# Antibody variants against a PilZ domain-containing protein

The target is a PilZ domain-containing protein from Betaproteobacteria.

Target sequence: MVNYNKDIPAKMMALQLKDPTLLYNCYMPFLEHGGLFVPTEDVFSLGEDILLAVEIADYPKRFLPTKVVWINPARTSAHRPKGVGLAFSEHESCLQAKTLIEGELGPKLRSDRVTFTL

Starting antibody Fv, with heavy (HC) and light (LC) chains each numbered sequentially: VH: QVQLQQSGPRLVRPSQTLSLTCAISGDLSEDDVYIWSWIRQSPSRGLEWLGRTFFEDDAQNDYAVSVKSRITVNPDTSRNQFTLQLNSVTPEDTALYYCARIHWSESENGNIVFDYWGQGTLVTVSS VL: QSALTQPASVSGSPGQSITISCTGTSSDVGRYKNVNWYQQHPDKAPKVLLYEVSKRASGVSSRFSGSKSGNTASLTISGLQAEDQADYHCSSVREYFLIVFGGGTKLTVL

All structures and outcomes here come from computer predictions, not from measurements.

## The light-chain loops and CDR-H2

After K to R at LC position 33, does the binder attach to the target better than before?

Prediction: Yes, it attaches better. In CDR-L1, the lysine rests against target D7 and P9. The arginine keeps the P9 contact and forms a backbone-to-backbone hydrogen bond with target I8. That bond does not involve the side chain, so arginine may help by altering how the loop sits. This mutant becomes the working design.

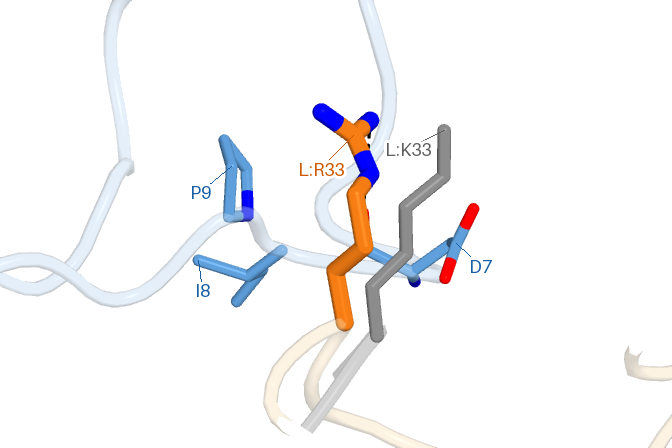
K to R at LC position 33 beside target D7, I8 and P9, with the old side chain gray, the new one orange and target residues blue. In every panel, a dashed line is a polar contact in that particular model; the text follows the consensus of the predictions, so the two can differ.

Can a mutant with F to Y at HC position 54, E to W at HC position 56 and R to N at LC position 33 out-bind the working design?

Prediction: No, it falls short. In CDR-H2, HC Y54 still touches target F63, while HC W56 meets target P60 instead of K61. LC N33 keeps target P9 but loses the bond with I8. This mutant alone cannot show which change is responsible.

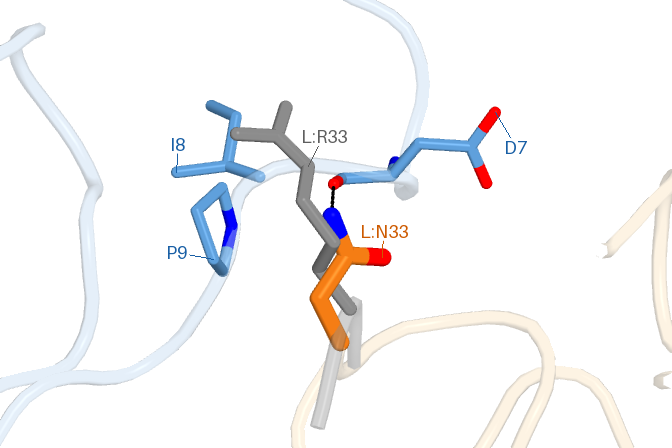
R to N at LC position 33, with target D7, I8 and P9.

Does Y to S at LC position 96 leave binding better or worse?

Prediction: Worse. The CDR-L3 tyrosine lies against target P65 and H91. Serine touches only P65, which suggests that reaching H91 matters.

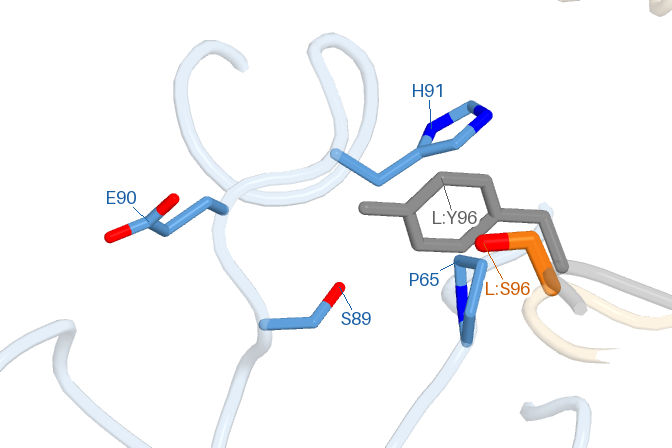
Y to S at LC position 96, with target P65, S89, E90 and H91.

Would F to Y at HC position 54, A to P at HC position 59 and I to F at HC position 112 together tighten or loosen the grip?

Prediction: Tighten it, by a large margin. In CDR-H3, HC I112 only grazes target A10 and M12, whereas the larger phenylalanine settles against A10 and L51. HC Y54 reaches target L51 as well as F63. HC position 59 has no lasting contact either way, but its neighbor HC D58 gains contact with target P60 and a salt bridge to R62. Fuller coverage of a hydrophobic patch is a plausible reason, though no change can be credited separately. All three enter the working design.

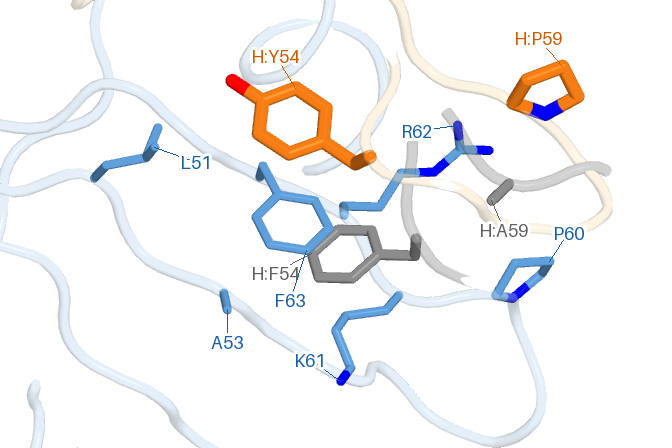
F to Y at HC position 54 and A to P at HC position 59, with target L51, A53 and P60 through F63.

## The light chain around target D49 and A10

With R to G at LC position 31, does the binder attach better?

Prediction: No, it attaches less well. The CDR-L1 arginine forms a salt bridge with target D49 and a backbone hydrogen bond with D7, despite lying near the positive target K67. Glycine holds no stable contact, and several binder residues lose touch with target A10. LC R33 takes over the salt bridge, apparently without making up the loss.

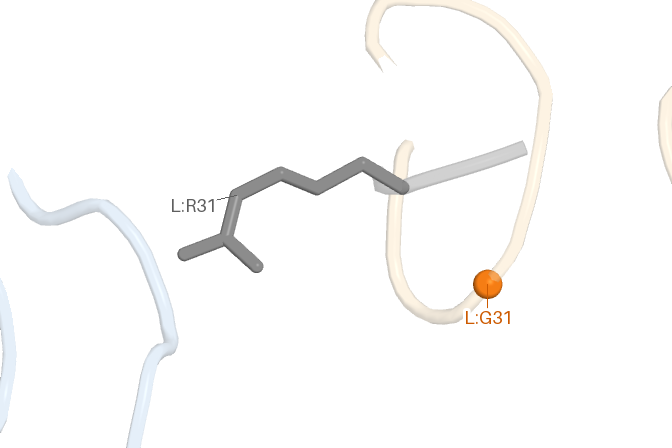
R to G at LC position 31, with the old binder overlaid on the new pose and no target residue near enough to draw.

Can R to Y at LC position 31 make a stronger binder than the working design?

Prediction: No, it is weaker. The binder shifts, leaving the tyrosine just brushing target V2, N3 and N5. LC R33 again pairs with target D49, but LC Y32 loses its hold on D49 and A10. A neutral ring seems a poor substitute for the charged arginine.

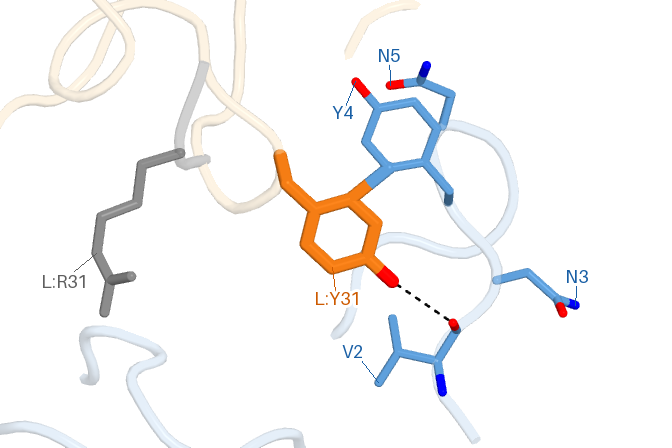
R to Y at LC position 31, with the old binder overlaid on the new pose beside target V2 through N5.

Is binding better or worse after N to I at LC position 34?

Prediction: Neither; it looks about equal. Both CDR-L1 residues touch target A10, but isoleucine cannot make the asparagine's hydrogen bond to its backbone. That bond may be dispensable, or offset by nonpolar contact. The working design keeps asparagine.

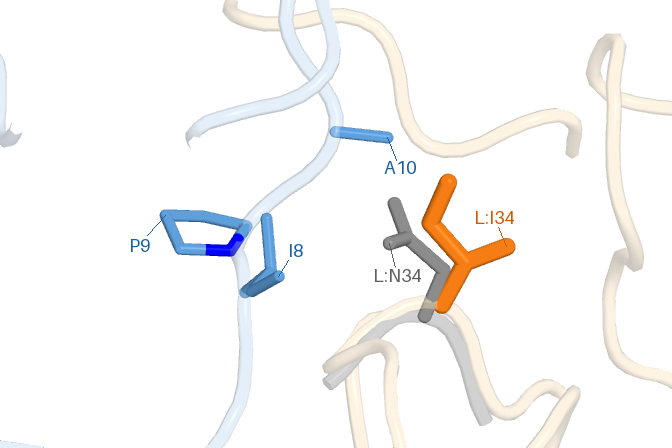
N to I at LC position 34, with target I8, P9 and A10.

Would F to W at LC position 97 tighten or loosen the grip?

Prediction: Loosen it greatly. The CDR-L3 phenylalanine nestles among target A10, D49, I50, L51 and P65. Tryptophan touches the same residues, so its contacts do not explain the drop. HC F112 does lose target A10, hinting that the bigger ring disturbs a close fit.

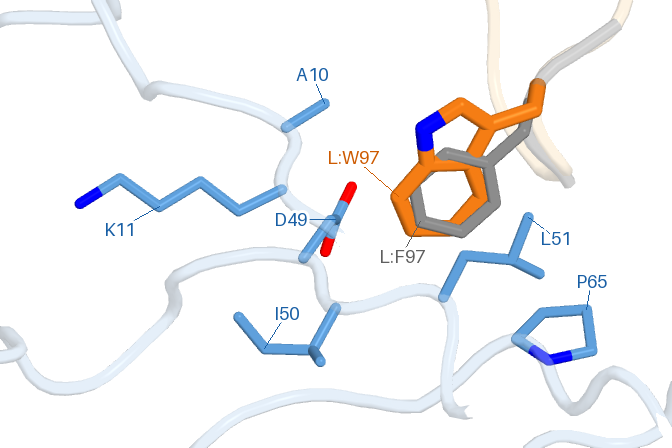
F to W at LC position 97, with target A10, D49, I50, L51 and P65.

Does the binder attach better after R to E at LC position 31?

Prediction: No, it attaches less well. Glutamate finds no steady partner and is probably repelled by target D49, which the arginine attracts. LC R33 picks up the salt bridge, but LC Y32 loses its hydrogen bond to D49.

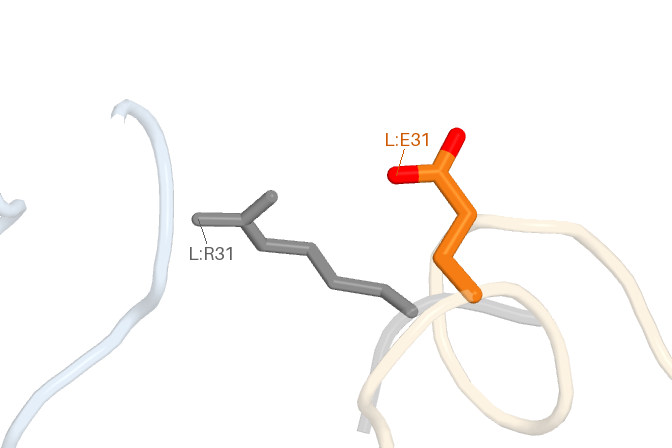
R to E at LC position 31, with the old binder overlaid on the new pose and no target residue within drawing range.

## Both chains along the target's strands and loops

Can the mutant with E to W at HC position 56 out-bind the working design?

Prediction: No, it falls short. The glutamate lies against target K61, whereas tryptophan makes no consistent contact. An acidic side chain likely suits that lysine better than a bulky ring does.

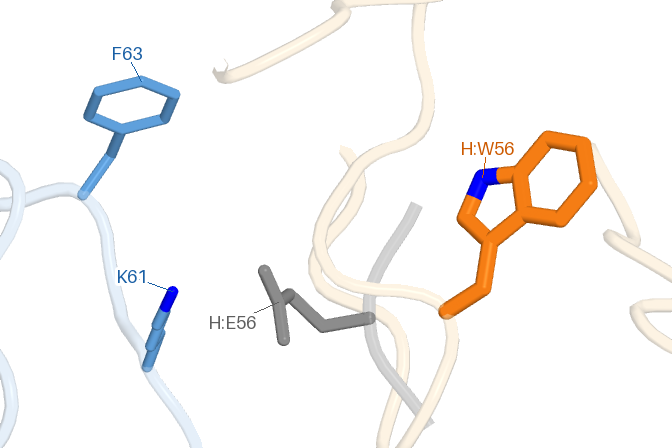
E to W at HC position 56, with target K61 and F63.

Does F to Y at LC position 97 leave binding better or worse?

Prediction: Far worse. Tyrosine gains hydrogen bonds to the backbone of target D49, I50 and L51, yet loses P65. Fitting a hydroxyl here and stripping away its water may cost more than those bonds return. As with tryptophan, the site seems to resist anything larger than phenylalanine.

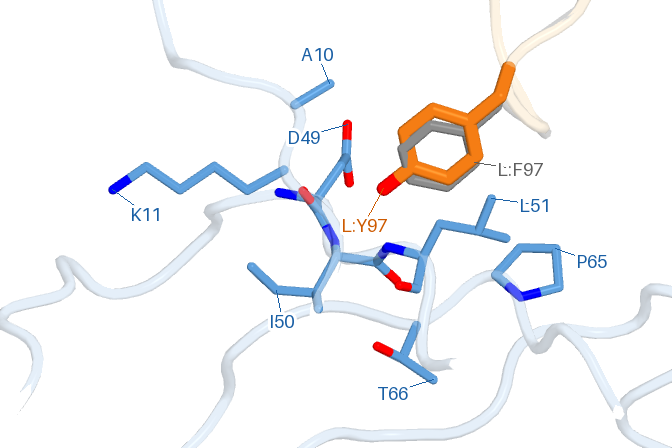
F to Y at LC position 97, with target A10, D49, I50, L51 and P65.

Would D to Y at HC position 58, G to R at HC position 110 and N to H at LC position 34 tighten or loosen the hold?

Prediction: Loosen it sharply. HC Y58 touches target P60 and R62 but lacks the aspartate's salt bridge. In CDR-H3, HC G110 skims target A10 and K11, while its replacement finds no lasting partner. LC H34 preserves the contacts with target A10. The loss cannot be assigned to any one change.

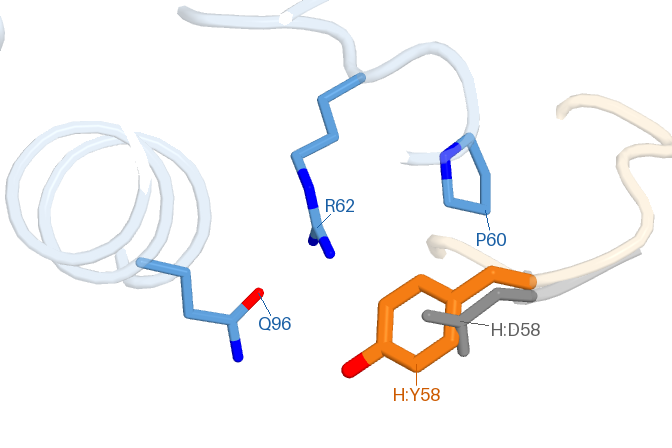
D to Y at HC position 58, with target P60, R62 and Q96.

After R to Y at LC position 33, does the binder attach better?

Prediction: No, it attaches less well. Both residues rest on target D7 and P9. Tyrosine trades the arginine's current hydrogen bond to the D7 backbone for a backbone bond with target I8. Positive charge may be preferable near the acidic D7, and the I8 bond alone appears insufficient.

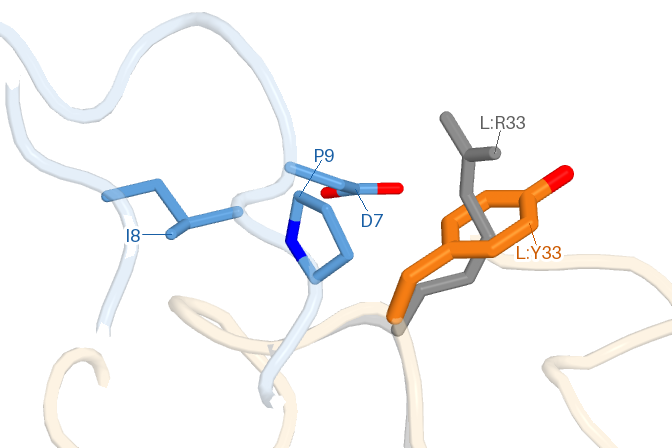
R to Y at LC position 33, with target D7, I8 and P9.

Can I to N at HC position 35 give stronger binding than the working design has?

Prediction: No, binding is weaker. The CDR-H1 isoleucine has only glancing contact with target L51, as the asparagine does with M12. Such faint contacts explain little, though a polar group may be ill suited to these hydrophobic surroundings.

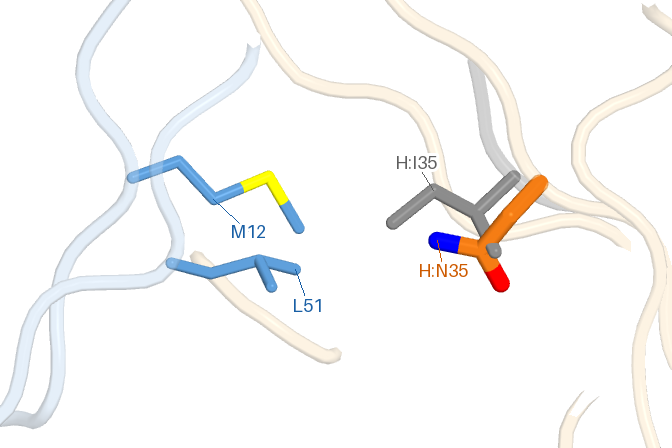
I to N at HC position 35, with target M12 and L51.

## CDR-H2 and the light-chain contacts

Is binding better or worse with D to P at HC position 58?

Prediction: Better. Proline stays against target P60, and a hydrogen bond from its backbone to target R62 replaces the salt bridge. A negative charge therefore seems unnecessary here. Next to HC P59, another proline may stiffen CDR-H2 in a suitable shape. The change joins the working design.

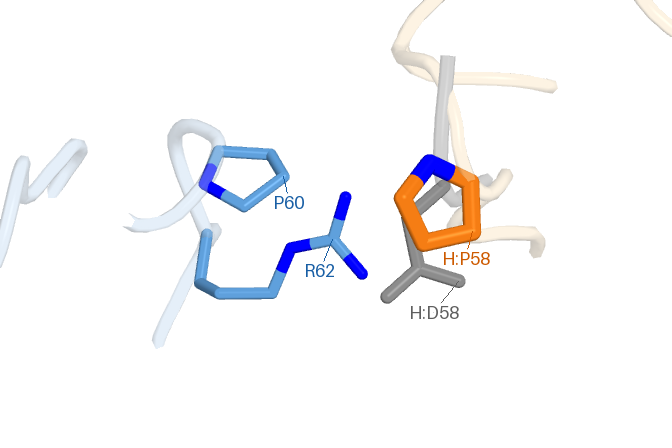
D to P at HC position 58, with target P60 and R62.

Would Y to L at HC position 54, R to I at LC position 31 and Y to R at LC position 96 tighten or loosen the grip?

Prediction: Loosen it considerably. HC L54 keeps target F63 and adds K61 and R62. LC I31 gives up the salt bridge to target D49 and merely brushes K6, D7 and I8. LC R96 retains target H91 but not P65. The other LC position 31 mutants suggest that losing this arginine contributes, but its share is unknown.

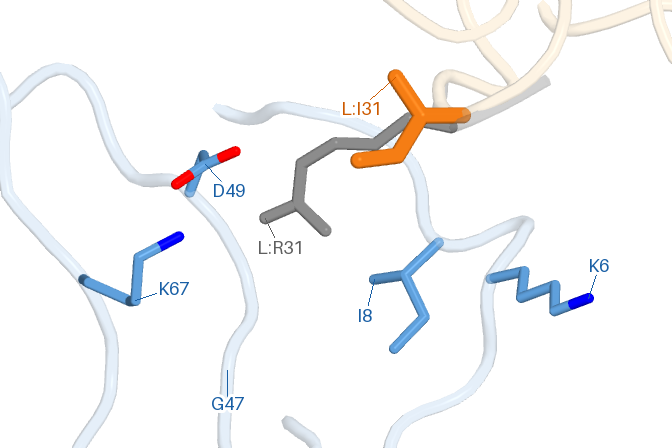
R to I at LC position 31, with target K6, I8, D49 and K67.

Does the binder attach better after Y to N at LC position 96?

Prediction: No, about as before. Asparagine loses target P65 but keeps H91. Serine does the reverse and fares worse, so H91 may be the more valuable contact. The working design keeps tyrosine.

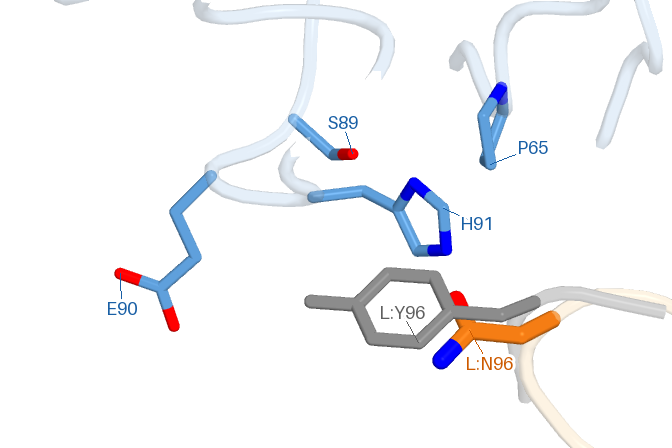
Y to N at LC position 96, with target P65, S89, E90 and H91.

## The whole interface

The best design of the series carries K to R at LC position 33 and, on the HC, F to Y at position 54, D to P at position 58, A to P at position 59 and I to F at position 112. It is predicted to bind far better than the starting design, with a confidently modelled interface.

Its sequence: VH: QVQLQQSGPRLVRPSQTLSLTCAISGDLSEDDVYIWSWIRQSPSRGLEWLGRTYFEDPPQNDYAVSVKSRITVNPDTSRNQFTLQLNSVTPEDTALYYCARIHWSESENGNFVFDYWGQGTLVTVSS VL: QSALTQPASVSGSPGQSITISCTGTSSDVGRYRNVNWYQQHPDKAPKVLLYEVSKRASGVSSRFSGSKSGNTASLTISGLQAEDQADYHCSSVREYFLIVFGGGTKLTVL

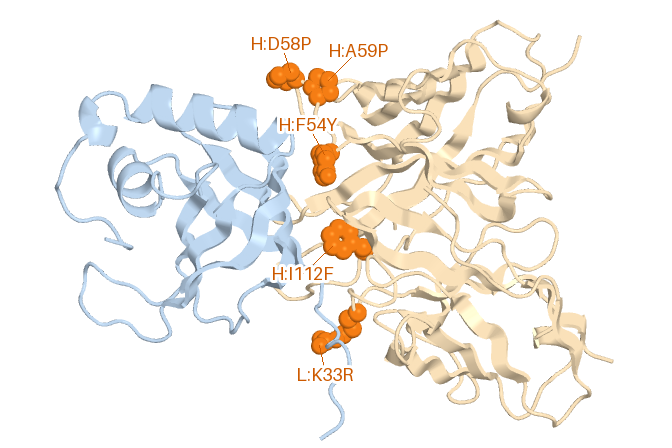
The whole final complex, with the target pale blue, the binder pale orange and side chains that differ from the start as orange spheres.

What does this target want from a binder?

The predictions favor close nonpolar packing around target A10, M12, L51 and F63. LC position 97 is especially selective for phenylalanine, and HC position 35 prefers isoleucine to asparagine. Aromatic HC Y54 and F112 are favored as a set with HC P59. HC W104 also covers target M12 through A14, though no mutant tests it.

Around that patch, the predictions favor arginine at LC position 31, which joins LC Y32 in holding target D49, and at LC position 33, along target D7 through P9. Facing target P60 through R62, they favor glutamate at HC position 56 and proline at HC position 58. There is some latitude at LC position 34, which accepts isoleucine, and at LC position 96, which accepts asparagine.

They argue most strongly against a larger or more polar ring at LC position 97. Also disfavored are replacing LC R31, tyrosine at LC position 33, tryptophan at HC position 56, and a side chain at LC position 96 too short to reach target H91.